User: The target is thioredoxin from Eubacterium: MAVVKVDKTNFDEVVLNNDKPVIVDFWASWCGPCKMLSPVMEEVAAENDTFVVASLNVDDSMDIAQEYAVTNIPCLVVFKDGAEVNRSIGVISKEEVVALV

The starting nanobody, numbered sequentially along the chain, is: QVQLVESGGGLVQAGGSLTLSCVASGRTDSLYAMGWFRQAPGKEREFVAAIRWSDGSTNYADSVKGRFTISRDDAKNTVYLQMNSLKPEETAVYYCAAYLEIRTPGVVFLTFYWGQGTQVTVSS

The predicted pose of the binder on its target:
């Protein structure tokens, strides 16, 4: 699958109301470390069908980042059944990303 | 830890100008970027502008390009936002943001810090 872009207009449907687990990448375009993680997340999405990989640009959706207390980027947050179940801060490996879910 | 203090907000007529400033203090040796967000009543906090500390490169929201200019004084750890041709819809609390780069073995990320905000009111 491909990485799903999320923002305030679709977050509830894609992330909170999804039957599959969803891992959300909180990032910003000016964030160097975030750019290191992005290709890892694209590979994870392409190689896995059992969960959804989403991305949220914090500059476009800062209210959502604040709601989930995201104060560090890149930040990965895993949602199952509309609730956060796990998170990770900083650049991690593909295997570590899959293990979060 | 870093602390951010904004100043320069106030009341201005539409078409007018204001300059906001924000001073960062505390642990500033890892400062990666500083910038501005704003939040109008009943609306979400939105990005306005940012400046990267290493090279002075800037980013702007499309809604403010050509009217707002972000600049810095890196000796004083101060960021400025020059706002020209202000519109009533730009009435908001303007928040300074600072981003510090954290490097540990195997982990690199940015940490956000926020100021308390300064009110800008643009009257028609």
């Amino acid at each position: 699958m491909a990485v799903v872009k999320v923002d305030k207009t679709n977050f509830d449907e894609v992330v909170l109301n999804n039957d599959k687990p969803v891992i959300v990448d909180f990032w910003a375009s000016w964030c160097g470390p975030c750019k290191m993680l992005s290709p890892v997340m694209e590979e994870v999405a392409a190689e896995n069908d059992t969960f959804v990989v989403a991305s949220l640009n914090v500059d476009d959706s800062m209210d959502i980042a604040q709601e989930y207390a995201v104060t560090n980027i890149p930040c990965l947050v895993v949602f199952k059944d509309g609730a956060e179940v796990n998170r990770s801060i900083g650049v991690i490996s593909k295997e570590e990303v899959v293990a979060l879910v | 830890q870093v602390q951010l203090v904004e100043s320069g907000g106030g009341l201005v007529q539409a078409g007018g100008s204001l300059t906001l400033s924000c001073v960062a203090s505390g642990r500033t040796d890892s400062l990666y970027a500083m910038g501005w967000f704003r939040q109008a009543p009943g609306k979400e906090r939105e990005f306005v502008a940012a400046i990267r500390w290493s090279d002075g490169s800037t980013n702007y929201a499309d809604s403010v390009k050509g009217r707002f200019t972000i600049s810095r004084d890196d000796a004083k750890n101060t960021v400025y936002l020059q706002m020209n041709s202000l519109k009533p819809e730009e009435t908001a609390v303007y928040y300074c943001a600072a981003y510090l780069e954290i490097r540990t073995p195997g982990v690199v990320f940015l940490t956000f810090y926020w100021g308390q905000g300064t009110q800008v009111t643009v009257s028609s």

Reply: All structures and binding outcomes here are computed, and none has been tested by experiment.

User: What happens to affinity with tryptophan in place of the binder's Asn59 and tyrosine in place of its Leu110?

Reply: Predicted affinity falls, so the starting design remains the template. In CDR3, Leu110 packs against the target's Trp30, Cys31 and Ile73 and shares a backbone hydrogen bond with Ile73, while Asn59 in CDR2 only grazes Trp30. The variant has no reliable pose. Either ring might crowd that area.

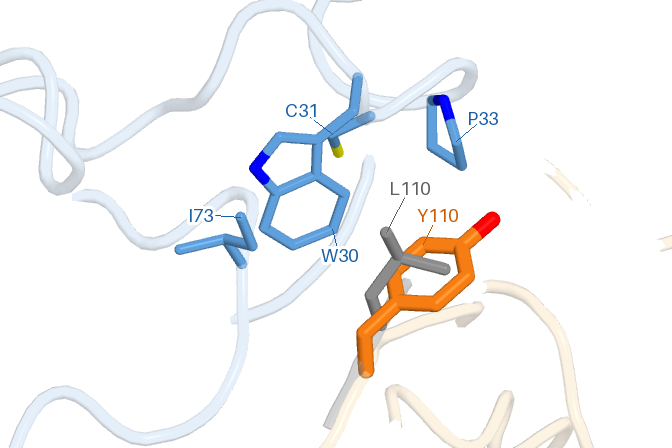
Tyrosine (orange) in place of Leu110 (gray), with the target's Trp30, Cys31, Pro33 and Ile73 in blue. Here and below, any dashes link polar atoms that lie close in one sampled model; a bond that most other predictions lack is treated as absent in the text.

User: Should tryptophan in place of Tyr99 and leucine in place of Phe112 go into affinity maturation?

Reply: Yes; together these CDR3 edits are predicted to boost binding, and the variant becomes the template. Trp99 keeps tyrosine's contact with the target's Trp30 and also reaches Ile73. Leu112 retains the backbone bond to the target's Thr71 but packs against Met62 instead of Thr71. Better hydrophobic packing may explain the gain, though neither edit can be credited alone.

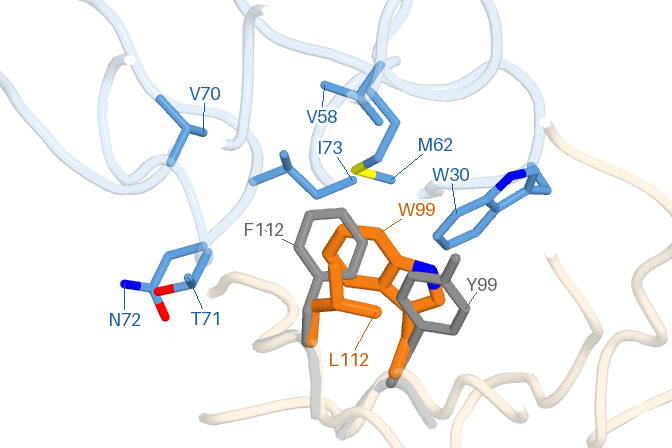
Tryptophan in place of Tyr99 and leucine in place of Phe112, near the target's Trp30, Met62, Thr71 and Ile73.

User: In what direction, if any, would valine in place of Leu112 move binding?

Reply: Sharply downward in the prediction, so leucine stays. Leucine touches the target's Met62 and bonds through its backbone to Thr71, whereas valine yields no dependable pose. Shorter and branched next to the backbone, valine may fit this spot poorly.

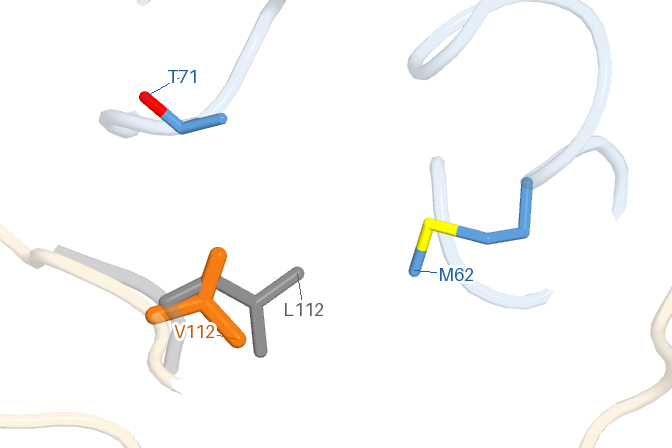
Valine in place of Leu112, overlaid on the template's pose, with the target's Met62 and Thr71.

User: Does tyrosine in place of Glu101, with proline in place of Leu112, reduce affinity?

Reply: Yes, it reduces predicted affinity, and the template stands. Glu101 in CDR3 only brushes the target's Pro33, and neither new residue makes a lasting contact. The pose shifts: the binder's Val107 reaches the target's Asn72 and Ile89, but its Leu110 loses Cys31, among other changes. Proline lacks an amide hydrogen, which may explain the lost backbone bond to Thr71, though tyrosine could also contribute to the decline.

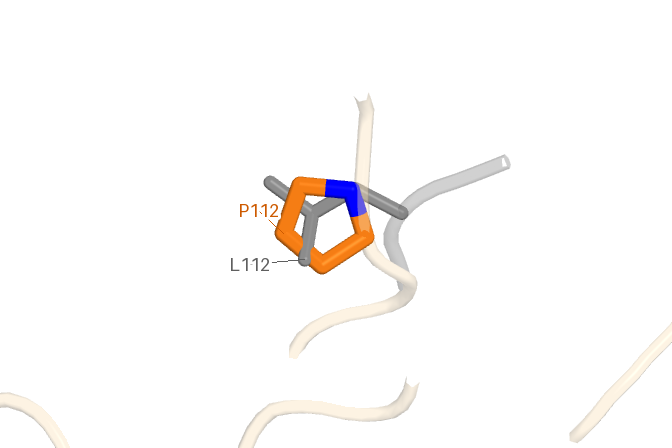
Proline in place of Leu112, with the template overlaid on the variant's pose.

User: What happens to affinity with valine in place of Leu110?

Reply: Modelled affinity falls steeply, so the edit is dropped. In this template, leucine nestles among the target's Trp30, Cys31, Pro33 and Ile73. With valine, no convincing pose emerges, suggesting that being hydrophobic is not enough and leucine's shape matters.

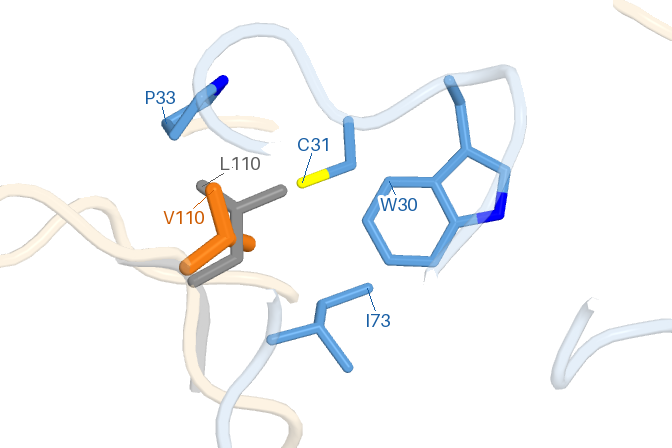
Valine in place of Leu110, with the target's Trp30, Cys31, Pro33 and Ile73.

User: Should valine in place of Trp99 go forward?

Reply: No; it is predicted to undermine binding severely. Tryptophan lies against the target's Trp30 and Ile73, and the valine variant cannot be placed reliably. Valine's branching might disturb the base of CDR3, but that is a guess.

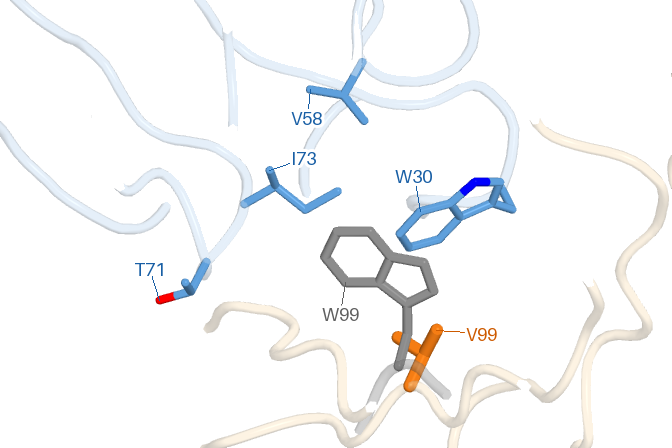
Valine in place of Trp99, with the target's Trp30, Val58, Thr71 and Ile73.

User: Which way would arginine in place of Thr111 and threonine in place of Leu112 move binding?

Reply: Far downward, by the prediction, so neither is kept. Thr111 hydrogen-bonds to the target's Asn72 and Leu112 touches Met62, while the variant has no trustworthy pose. Arginine may be too long for that bond, and threonine branches like the valine already tried at 112. Either could be responsible.

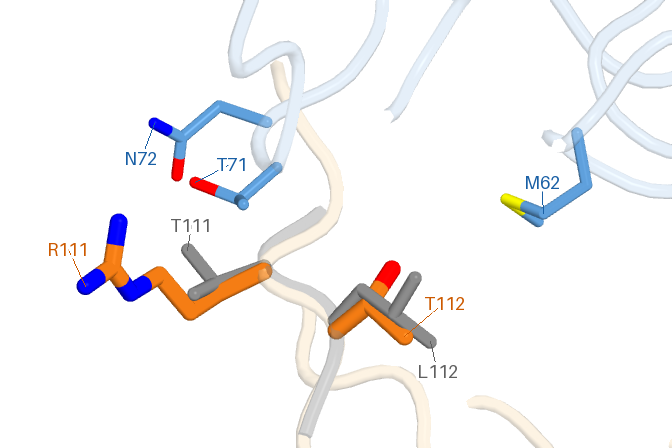
Arginine in place of Thr111 and threonine in place of Leu112, overlaid on the template's pose, with the target's Met62, Thr71 and Asn72.

User: Does proline in place of Thr111 reduce affinity?

Reply: Yes, expected affinity drops, and threonine stays. Threonine's hydrogen bond to the target's Asn72 gives way to an uncertain pose. Proline has no hydroxyl and constrains the backbone between two residues that bond to the target, and either feature could matter.

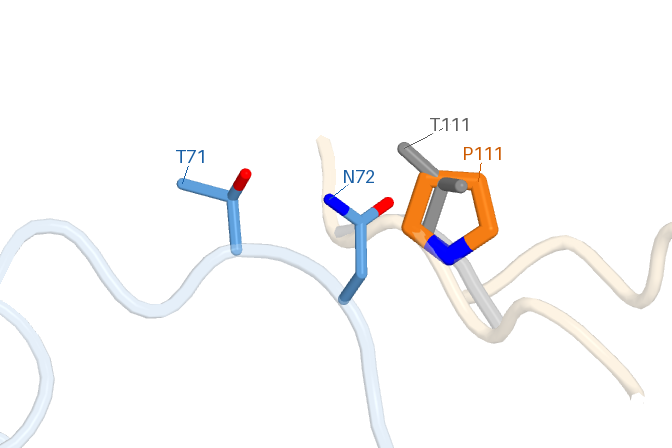
Proline in place of Thr111, overlaid on the template's pose, with the target's Thr71 and Asn72.

User: What happens with alanine in place of Trp99 and asparagine in place of Gly106?

Reply: Predicted affinity rises, making this the new template. Ala99 still touches the target's Trp30 but gives up Ile73. Asn106 in CDR3, like glycine, only skims the target's Val91.

Elsewhere, the binder's Arg45, Phe47 and Val107 gain contacts with the target's Met62, Trp30 and Gly90, respectively. Leu110 stops packing against Ile73, and Leu112 leaves Met62. A small residue at 99 may let the interface settle differently, although asparagine's share is unknown. Evidently, lost bulk alone does not explain the earlier result with valine at 99.

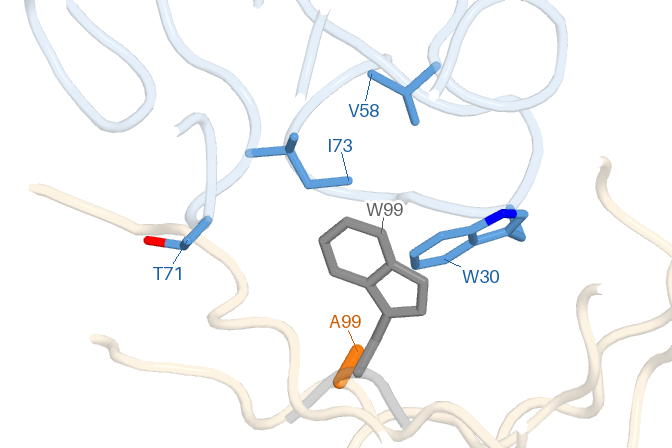
Alanine in place of Trp99, with the target's Trp30, Val58, Thr71 and Ile73.

User: Should leucine in place of Val108 and tyrosine in place of Leu110 be adopted?

Reply: No; the pair is predicted to weaken binding greatly. Val108 in CDR3 contacts the target's Pro33 and Val91, with a backbone bond to Val91, and Leu110 sits against Trp30, Cys31 and Pro33. The variant finds no reliable pose. Both variants with Tyr110 fare worse, hinting at crowding, but neither isolates that edit.

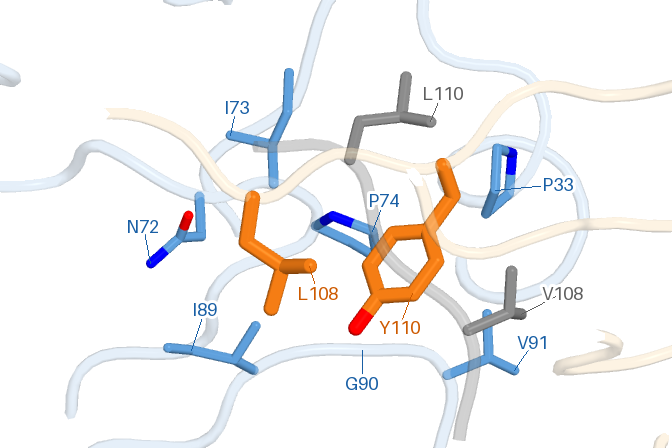
Leucine in place of Val108 and tyrosine in place of Leu110, near the target's Pro33, Ile73 and Val91.

User: In what direction would threonine in place of Leu110 move binding?

Reply: Downward in the model, so the template is unchanged. Threonine keeps the target's Trp30 and Cys31 and the backbone bond to Ile73, but misses Pro33. The binder's Glu101 picks up Pro33, while its Phe109 loses Gly90. Like valine, threonine may be too short to fill leucine's space.

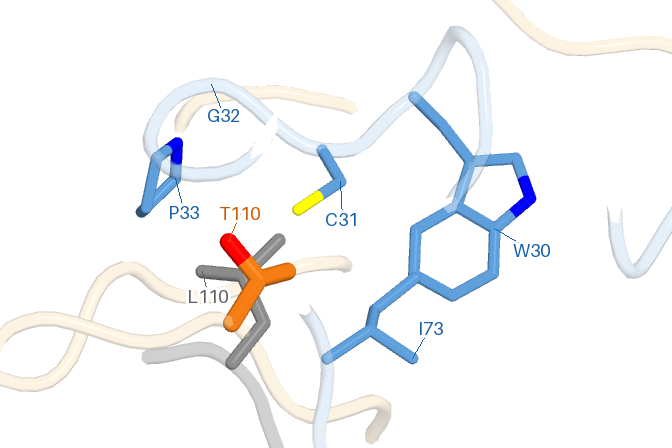
Threonine in place of Leu110, with the target's Trp30, Cys31, Pro33 and Ile73.

User: Does leucine in place of the binder's Tyr32 reduce affinity?

Reply: Yes, predicted affinity drops sharply, and tyrosine stays. This CDR1 residue hydrogen-bonds to the backbone of the target's Gly32. Leucine's side chain cannot make that bond, which may be why the variant has no dependable pose.

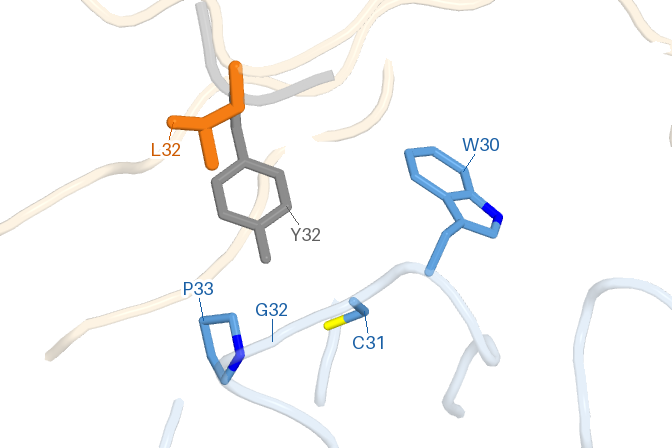
Leucine in place of Tyr32, with the target's Trp30, Cys31, Gly32 and Pro33.

User: What happens to affinity with lysine in place of Leu112?

Reply: Computed affinity falls a long way, so leucine remains. It now rests against the target's Trp30 while keeping its backbone bond to Thr71. Lysine gives no credible pose, perhaps because its charge is costly to bury beside that ring.

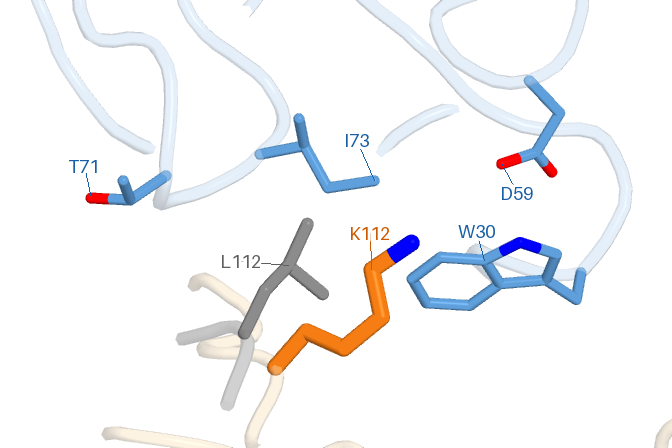
Lysine in place of Leu112, with the target's Trp30, Asp59, Thr71 and Ile73.

User: Should histidine in place of Val108 go forward?

Reply: Yes; it is predicted to boost binding, and the variant becomes the template. Histidine keeps the contact with the target's Pro33 and the backbone bond to Val91. It no longer packs against Val91, and the binder's Val107 loses Gly90. A flat ring may suit proline's surface, but the contacts alone do not explain the gain.

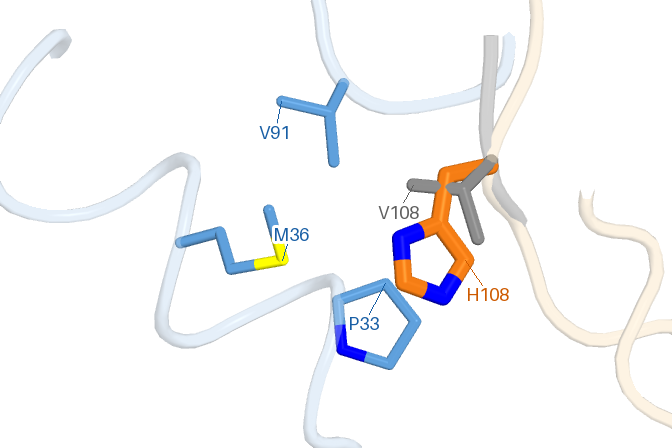
Histidine in place of Val108, with the target's Pro33, Met36 and Val91.

User: Which way would tyrosine in place of Leu112 move binding?

Reply: Downward, according to the prediction, so it is set aside. Tyrosine preserves the contact with the target's Trp30 and the backbone bond to Thr71, and adds Ile73. The binder's Tyr32 also gains Trp30. These extra contacts leave the decline unexplained, though the bulkier, more polar side chain may fit less comfortably.

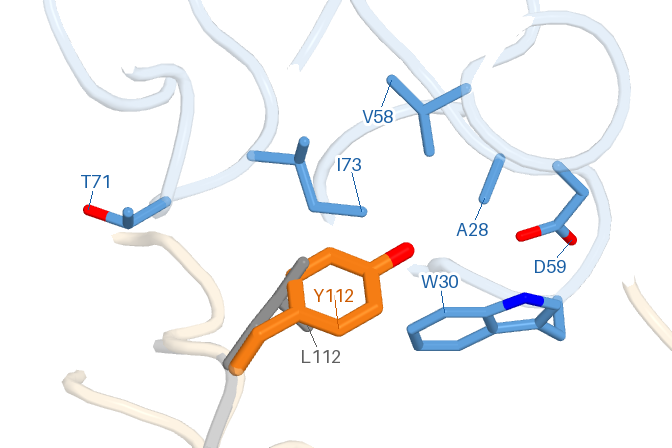
Tyrosine in place of Leu112, with the target's Trp30, Asp59, Thr71 and Ile73.

User: Does tyrosine in place of Phe109 reduce affinity?

Reply: No, it raises predicted affinity greatly, and the variant becomes the template. In CDR3, both rings lie against the target's Asn72, Ile89 and Gly90. The added hydroxyl may suit a partly exposed position, but no new hydrogen bond appears to account for the gain.

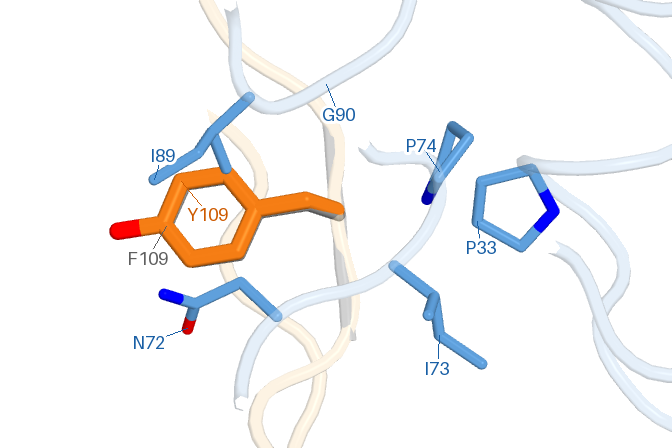
Tyrosine in place of Phe109, with the target's Pro33, Asn72, Ile89 and Gly90.

User: Which design comes out best overall?

Reply: That last variant, which carries Ala99, Asn106, His108, Tyr109 and Leu112. It has a confidently modelled interface and is predicted to bind far better than the starting design: QVQLVESGGGLVQAGGSLTLSCVASGRTDSLYAMGWFRQAPGKEREFVAAIRWSDGSTNYADSVKGRFTISRDDAKNTVYLQMNSLKPEETAVYYCAAALEIRTPNVHYLTLYWGQGTQVTVSS

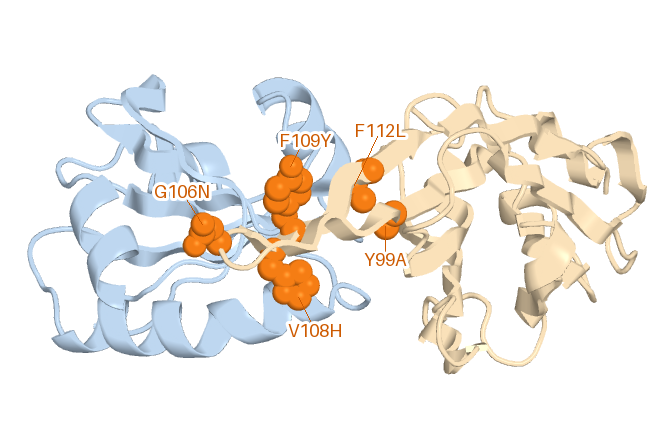
The final complex, with the target pale blue, the binder pale orange and side chains that differ from the start as orange spheres.

User: What does this target want from a binder?

Reply: The predictions favor a CDR3 whose backbone bonds from positions 108, 110 and 112 to the target's Val91, Ile73 and Thr71. Along that stretch, they favor histidine at 108 against Pro33, tyrosine at 109 over Ile89 and Gly90, and threonine at 111 bonding to Asn72. Leucine does best at both 110 and 112, flanking the target's Trp30.

The binder's Phe47, Ala50, Asn59 and Ala99 also surround Trp30, with Ala99 tested only alongside Asn106. Its Tyr32 bonds to the target's Gly32, and its unedited framework residues Phe37, Arg45 and Trp114 cover Met62.

The predictions disfavor valine at 99, 110 or 112, threonine at 110, proline at 111, lysine or tyrosine at 112, and leucine at 32. Tyrosine at 110, arginine at 111 and proline or threonine at 112 are also suspect, though seen only in paired edits.